Edits to a minibinder against a DUF5678 domain-containing protein

The starting design is a 77-residue, three-helix minibinder that sits against a DUF5678 domain-containing protein from a Caldilineaceae bacterium, mainly through its first and third helices. All structures and outcomes described here are computational predictions about the interface, not measurements.

Target sequence: MAQTQIKEKLNVLIDSLPTEQAELVLDFAILLRQRQAQAVDPNQTAIEANPWETALADAETYWFQLSEATRSQYKGKTVAILHDQILDSDVELAALRERVTRAYPDQPVLYLPADAEQLPPLFVRGPRFQ

Starting design: MSLKELSEFVMDRAEQYYYRFLRYLRYLKKKYDLSEEEINEIIREQVESMLKQLEKEFPEEALPFILTFLIIMFPNQ

A model of the two together, with the target as the first chain:
């Protein structure tokens, strides 16, 4: 779906939302713009990943290099991981985020369901050279 | 789950896909001599794949947050 089509679909959806829900979408967009200012543009080649990218990648790698036995201790929970450390876990993501953001404000914490399989290689139908 | 909590979960999940894509794209650029148009096509395919995947993972009421993420994080595709 092209960017223009996505924008058109979003405009239609927003027009049909109650004001309270439209305000939540606006708040979401504002937060994303703040994070975008820190993100690397996908169209540009970066010499080094920014600290946010690095931390999330480290956390993902750390989690999946743990033994299956270790990961299964968190079955049914979401884990919060910063770099190479499990900070906290909870059955309820909202409670977990509340505690972790209070204790570690503005940190690149990965929230990952313990039962999630490692994300597959991204499904991208790119150029035939892939 | 409240709508606000749903939006937070969408953001976390979409960011996981986004940063994995950035690493993959960086790998492709090192391995292949990709033109700007080839890179843009890869990005368009990623946007389509992310939309399809996130629609599977979340209820319909999450759709405005999903679309907003894609528009902001993948500009001008």
């Amino acid at each position: 779906m092209a960017q223009t089509q996505i924008k058109e679909k979003l405009n239609v959806l927003i027009d049909s939302l109650p004001t309270e829900q439209a305000e939540l979408v606006l708040d979401f967009a504002i937060l994303l713009r703040q994070r975008q200012a820190q993100a690397v543009d996908p169209n540009q080649t970066a010499i080094e990943a920014n600290p946010w990218e690095t931390a999330l990648a480290d956390a993902e790698t750390y989690w999946f290099q743990l033994s299956e036995a270790t990961r299964s201790q968190y079955k049914g929970k979401t884990v919060a991981i910063l770099h190479d450390q499990i900070l906290d876990s909870d059955v309820e993501l909202a409670a977990l985020r509340e505690r972790v953001t209070r204790a570690y404000p503005d940190q690149p914490v990965l929230y990952l369901p313990a039962d999630a399989e490692q994300l597959p290689p991204l499904f991208v139908r790119g150029p035939r050279f892939q | 789950m409240s709508l606000k909590e749903l939006s937070e979960f969408v953001m976390d999940r979409a960011e996981q896909y986004y940063y994995r894509f950035l690493r993959y794209l960086r790998y492709l650029k090192k391995k292949y001599d990709l033109s700007e148009e080839e890179i843009n096509e890869i990005i368009r395919e990623q946007v389509e794949s992310m939309l399809k995947q996130l629609e599977k993972e979340f209820p319909e009421e999450a759709l405005p947050f999903i679309l907003t993420f894609l528009i902001i994080m993948f500009p001008n595709q």

Binder helix 3 lays L63, F65, L67, F69, I71 and I72 against a largely hydrophobic target surface that includes I6, L10, L13, F28 and L32. Helix 1 reaches the same surface with M11, while its E8, E15 and R20 form salt bridges with target R97, R35 and E60, respectively. Each design is made from, and compared with, the best so far, called the template. Edits always refer to binder residues.

Modeling suggests that, upon F9I, the binder retains about the same affinity for the target. In helix 1, isoleucine rests against target L93 as phenylalanine does, so the aromatic ring appears dispensable for this contact. The template is unchanged.

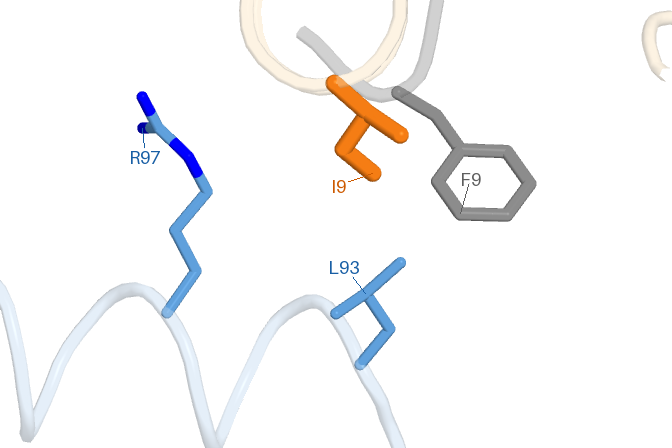
F9I near target L93 and R97, with the old side chain gray, the new one orange and target residues blue. Dashes in these pictures mark polar contacts in a single prediction; the discussion ignores those that don't recur across predictions.

L3I/L67F yields a binder predicted to be roughly equivalent to the template. Early in helix 1, I3 keeps the contact with target L24 but gives up Q21. In helix 3, the larger F67 still meets target I6, K9 and L10 and also reaches L13, which binder L63 no longer touches. Packing seems to be redistributed with little net gain, and neither edit is kept.

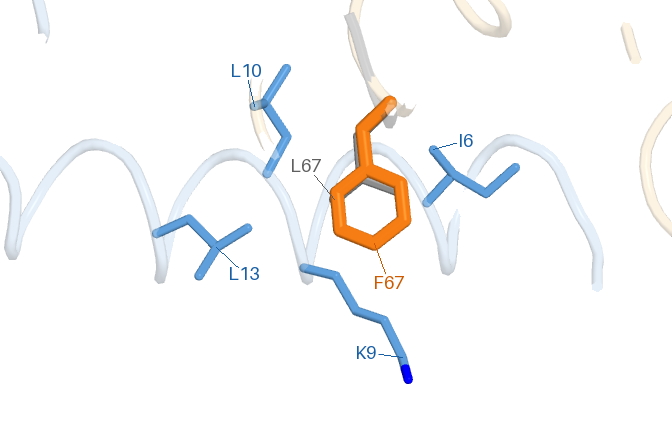
L67F beside target I6, K9, L10 and L13.

With M73S applied, predicted binding is enhanced. At the end of helix 3, methionine lies against target Q36, whereas serine forms a hydrogen bond with it. Binder I72 loses its backbone hydrogen bond to that glutamine, and binder V10 gains contact with target F28. Pairing a hydroxyl with the glutamine amide plausibly helps in this setting. This design becomes the template.

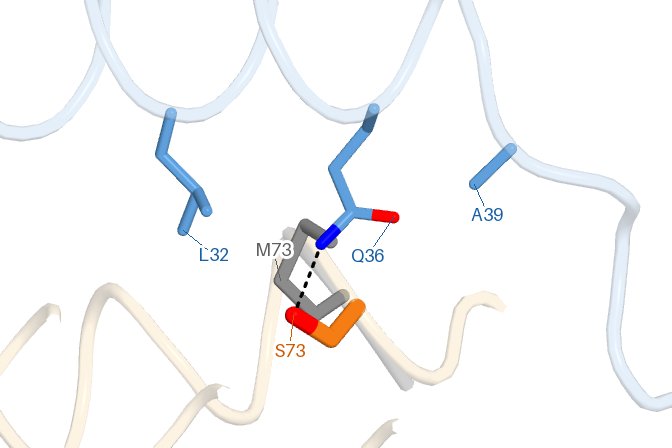
M73S with target L32, Q36 and A39.

For binding to the target, F69I is predicted to be detrimental. Both side chains contact target F28 and L32 from helix 3, so the partners alone do not explain the loss. Isoleucine may fill this hydrophobic site less well than a broad ring, and binder V10 also loses its contact with target F28. The template keeps F69.

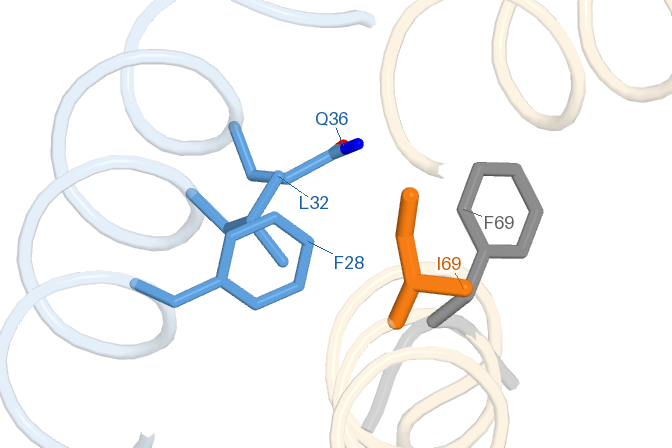
F69I with target F28, L32 and Q36.

Modeling suggests that Q16M leaves affinity about where it was. In helix 1, glutamine touches target L110 and L119, while the similarly long but nonpolar methionine touches L110 and E60. Trading one neighbor for another brings no evident advantage, and the edit is not adopted.

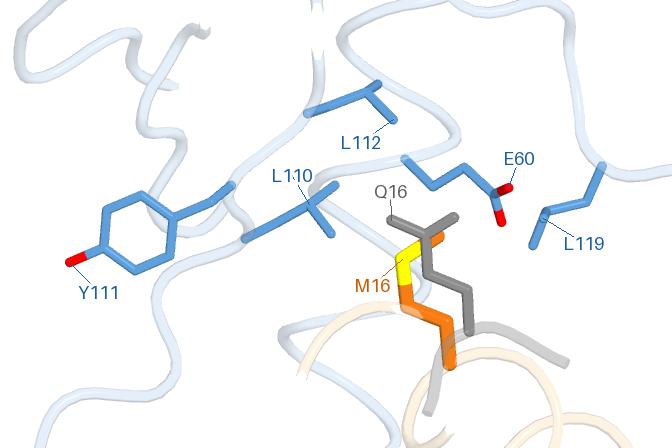
Q16M among target E60, L110, Y111, L112 and L119.

Y32L yields a binder expected to perform much like the template. In the loop after helix 1, tyrosine lies against target P127 and F129, whereas leucine only grazes F129. The ring's contacts with the target's tail therefore seem to contribute little in this pose. The template stays as it is.

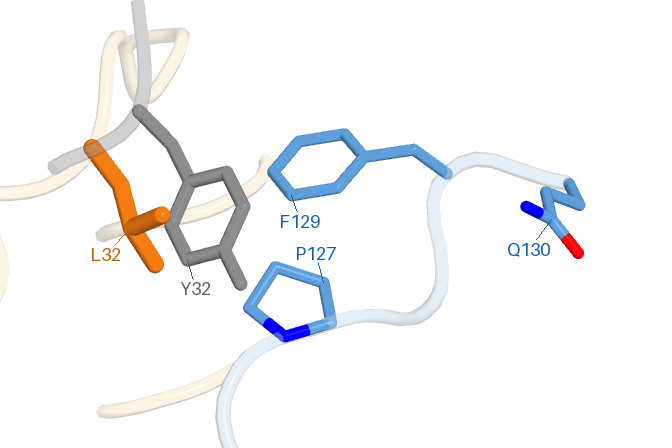
Y32L near target P127, F129 and Q130.

With L34I/F65W/N76K applied, modeled binding is reduced. Loop residue I34 keeps the contact with target F129, and W65 in helix 3 keeps target L24, V25 and F28. Near the binder's C terminus, position 76 exchanges a marginal contact with target Q3 for one with N43. Tryptophan may be too bulky for its site, but the contacts offer no clear explanation and no edit is isolated. All three are discarded.

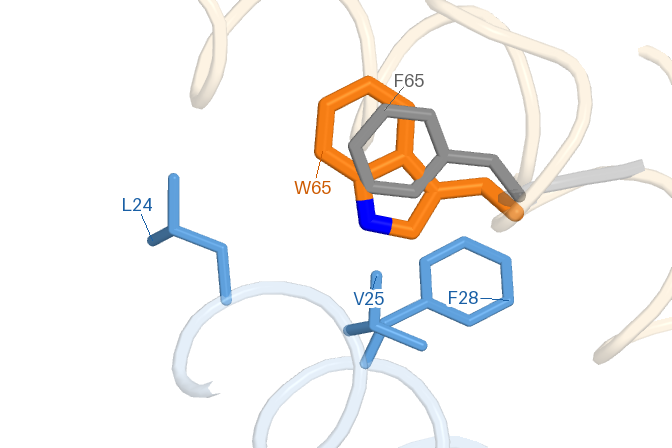
F65W against target L24, V25 and F28.

M11F/Y17W/L63E is strongly detrimental to predicted binding. In the template, helix 1 places M11 among target F28, L31, L32 and R35, and Y17 against target L119, P120 and L122, while L63 in helix 3 covers target L13. The variant cannot be placed reliably on the target, so its contacts are unknown. Crowding by the larger rings, or a charge beside a target leucine, could each contribute. The template is retained.

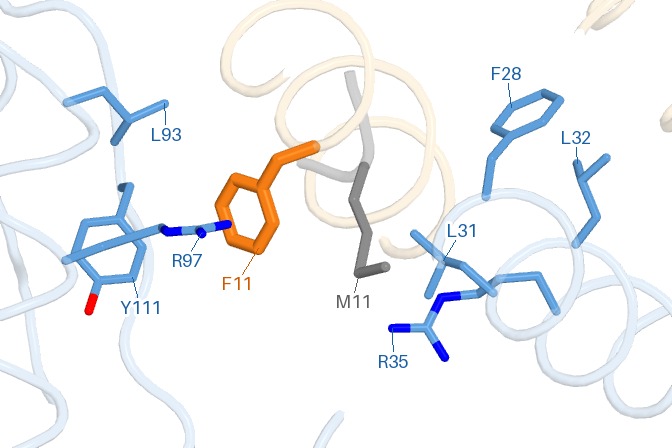
M11F with target residues including F28, L31, L32 and R35.

Modeling suggests that, upon R26I, the binder roughly holds its affinity. In helix 1, the arginine lies along target I47, E48 and A49, hydrogen-bonds to the E48 backbone and forms a salt bridge with E53. Isoleucine instead nestles against target A46 and I47. Nonpolar packing may compensate for the lost polar bonds, but the edit is not carried forward.

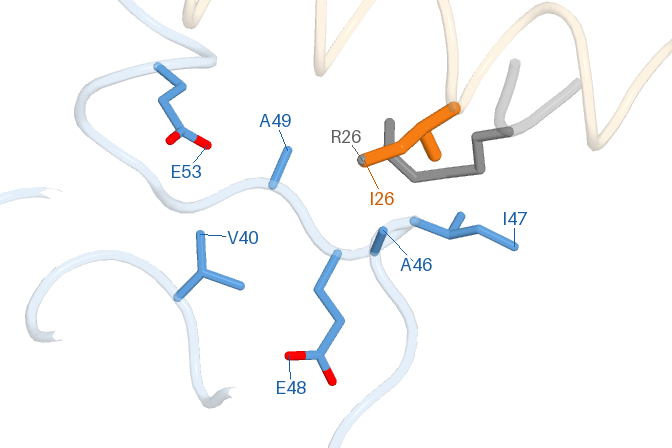
R26I with target V40, A46, I47, E48, A49 and E53.

F9I/Q16M/Q46R yields a binder predicted to be tighter. The pose shifts, and position 9 moves from target L93 to R97 and Y111, while position 16 leaves target L110 and L119 for L56, A57 and E60. In helix 2, R46 rests on target L122, where glutamine only skims F123 and V124. Binder R13 gains a salt bridge with target E60 as binder D12 loses its bridge with target R97. Since F9I and Q16M are each neutral in earlier designs, the gain may come from Q46R or from the combination. This design becomes the template.

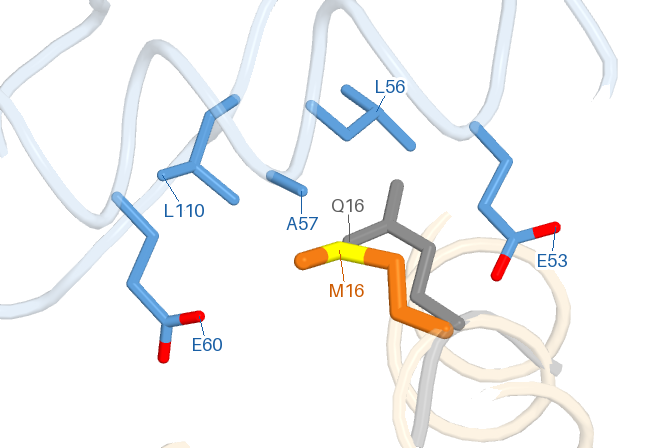
Q16M with target E53, L56, A57, E60 and L110, the old binder superposed on the new pose.

With Y19F/S73M applied, binding is expected to be enhanced. In helix 1, Y19 contacts target A39 and I47, whereas F19, lacking the hydroxyl, just brushes target E53. Position 73 returns to methionine, trading its hydrogen bond to target Q36 for packing against it. These contacts do not readily explain the gain. The earlier advantage of serine may depend on the pose, or Y19F may outweigh its loss. Both edits enter the template.

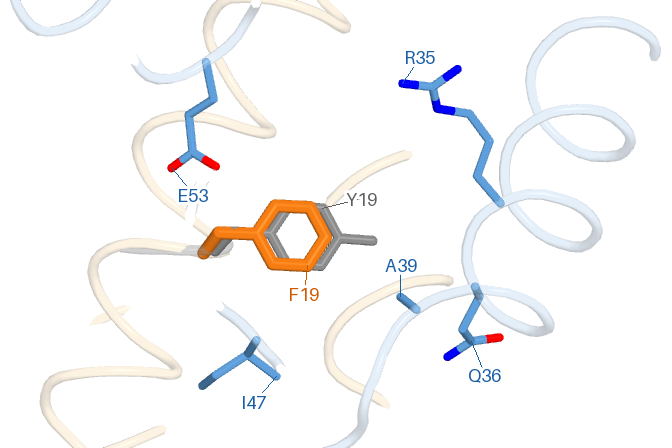
Y19F with target R35, Q36, A39, I47 and E53.

For computed binding, Y32D/F65D is detrimental. Loop residue Y32 lies against target R128 and F129, while D32 has only a glancing contact with R125. In helix 3, D65 keeps target F28 but loses L24 and V25. A short, charged side chain on this hydrophobic patch is a likely cost, although the two edits are not separated. Neither is kept.

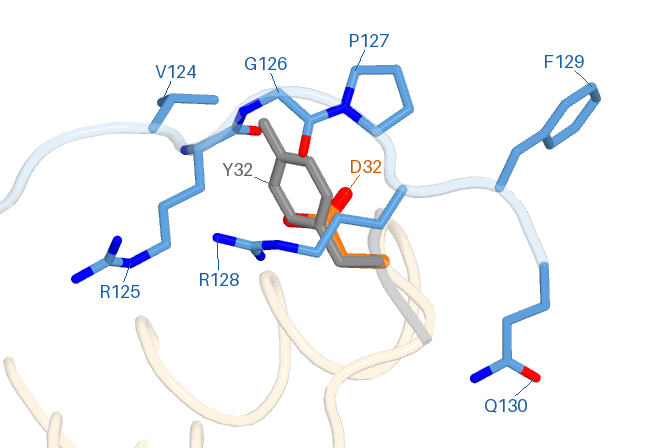
Y32D beside the target segment from V124 to Q130.

Modeling suggests that, upon F19D, the binder loses a great deal of affinity. The light contact of F19 with target E53 disappears, and aspartate finds no stable partner. Nearby in helix 1, I9, D12 and L22 lose contacts with target Y111, W52 and I47, respectively. Aspartate may be repelled by target E53 or may destabilize the helix, so a position with little direct contact can still matter. F19 stays in the template.

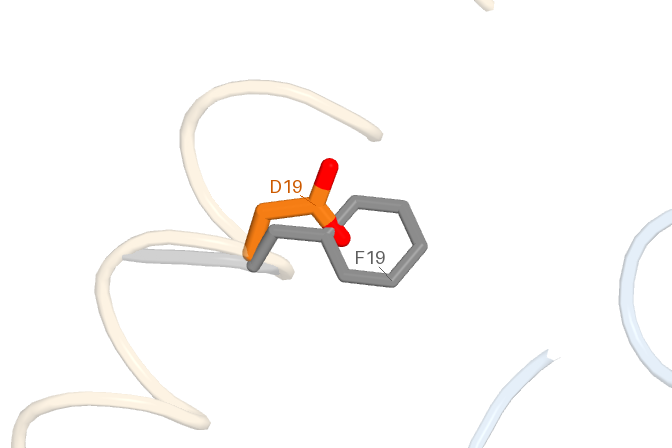
F19D, with the old binder superposed on the new pose.

F19V/L22D/K31N, all in helix 1, yields a binder predicted to be much looser. V19 grazes target E53 as phenylalanine does, D22 loses the leucine's packing against target P42 and I47, and N31 loses a faint contact with target Q130. Replacing a hydrophobic contact with a charge is a plausible cause, though all three new residues also tend to be poor helix formers. The template is unchanged.

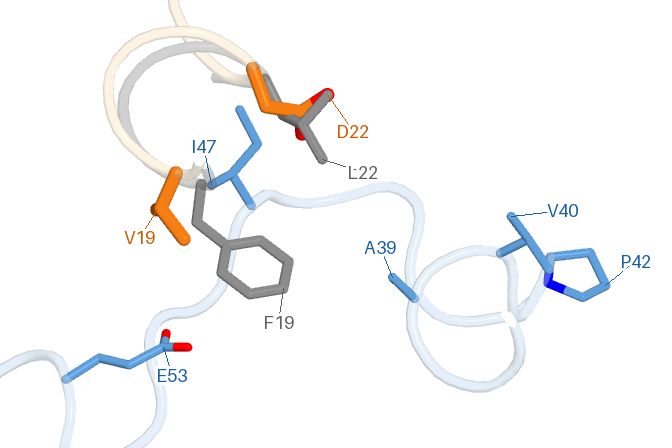
L22D and F19V with target A39, V40, P42, I47 and E53.

With E57I/F65Y/I71M applied, predicted binding is greatly reduced. In the template, E57 of helix 2 touches target L112. In helix 3, F65 covers target L24, V25 and F28, and I71 fits against target I6, K7 and L10 while its backbone bonds to Q3. No dependable pose emerges for the variant, so a buried hydroxyl at position 65 or a poorer fit at 71 remains conjecture. The edits are dropped.

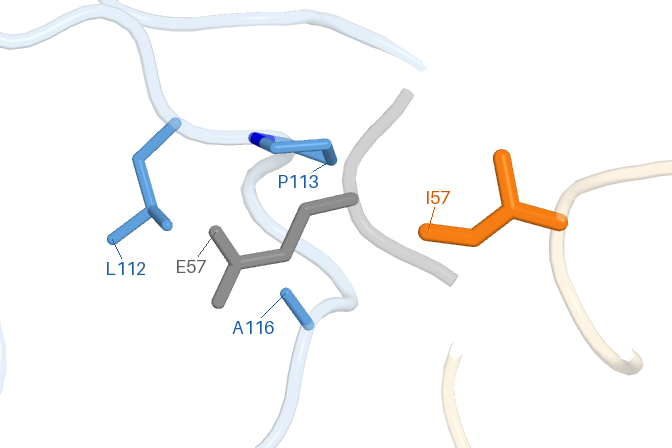
E57I with target L112, P113 and A116, the variant superposed on the earlier design's pose.

E15K/E38A/M73F is highly detrimental to modeled binding. In helix 1, K15 replaces a salt bridge to target R35 with a like charge close by, and in helix 2, A38 removes the bridge to target R128. Position 73 shifts from target Q36 to L32. Lost charge complementarity probably contributes, although the share of each edit is unknown. None is carried forward.

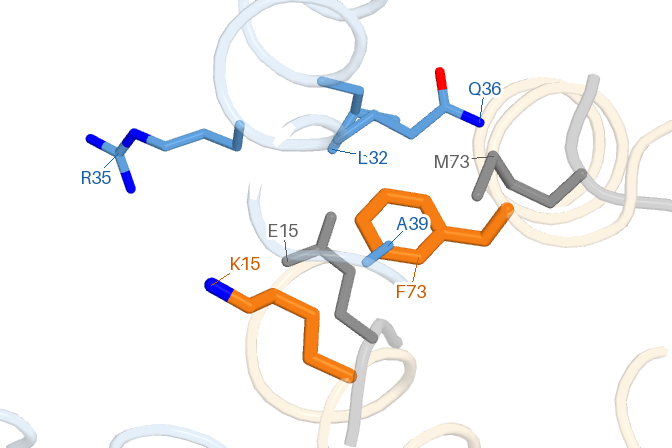
M73F and E15K with target L32, R35, Q36 and A39.

The best design overall is the template produced by Y19F/S73M. It differs from the start by F9I/Q16M/Y19F/Q46R, with position 73 back at methionine. Its interface is modeled with confidence, and it is predicted to bind far better than the starting design.

Final design: MSLKELSEIVMDRAEMYYFRFLRYLRYLKKKYDLSEEEINEIIRERVESMLKQLEKEFPEEALPFILTFLIIMFPNQ

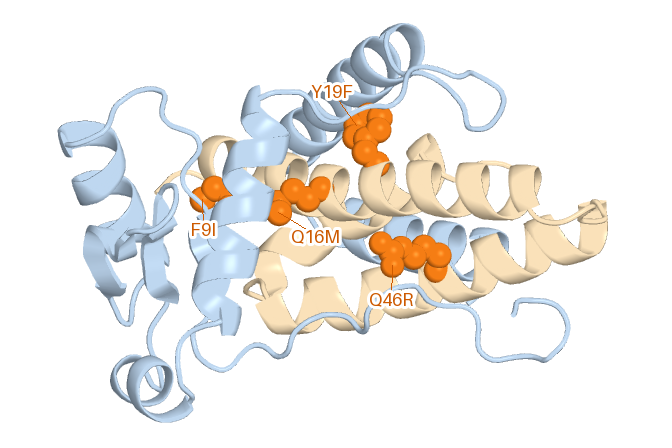
The final complex, with the target pale blue, the binder pale orange and side chains that differ from the start as orange spheres.

The predictions favor a binder that covers the target's N-terminal helices with hydrophobic side chains. Binder L63, L67 and I71 meet target I6, L10 and L13, while binder M11, F65, F69 and I72 meet the patch around target F28 and L32. Phenylalanine is preferred to isoleucine at 69, and every design that replaces it at 65 fares worse, though always alongside other edits. Along helix 1, the favored design has nonpolar I9, M16, F19 and L22, accompanied by R46 in helix 2. Position 73 can meet target Q36 with either serine or methionine, depending on context.

Around this core, the predictions favor complementary charges, with binder E8, E15 and E38 facing target R97, R35 and R128, and binder R13 and R20 facing target E60. They argue most directly against aspartate at binder position 19. On the weaker evidence of combined edits, they also discourage acidic residues at hydrophobic positions 22, 63 and 65, bulkier rings at 11, 17 and 65, and a positive charge opposite target R35.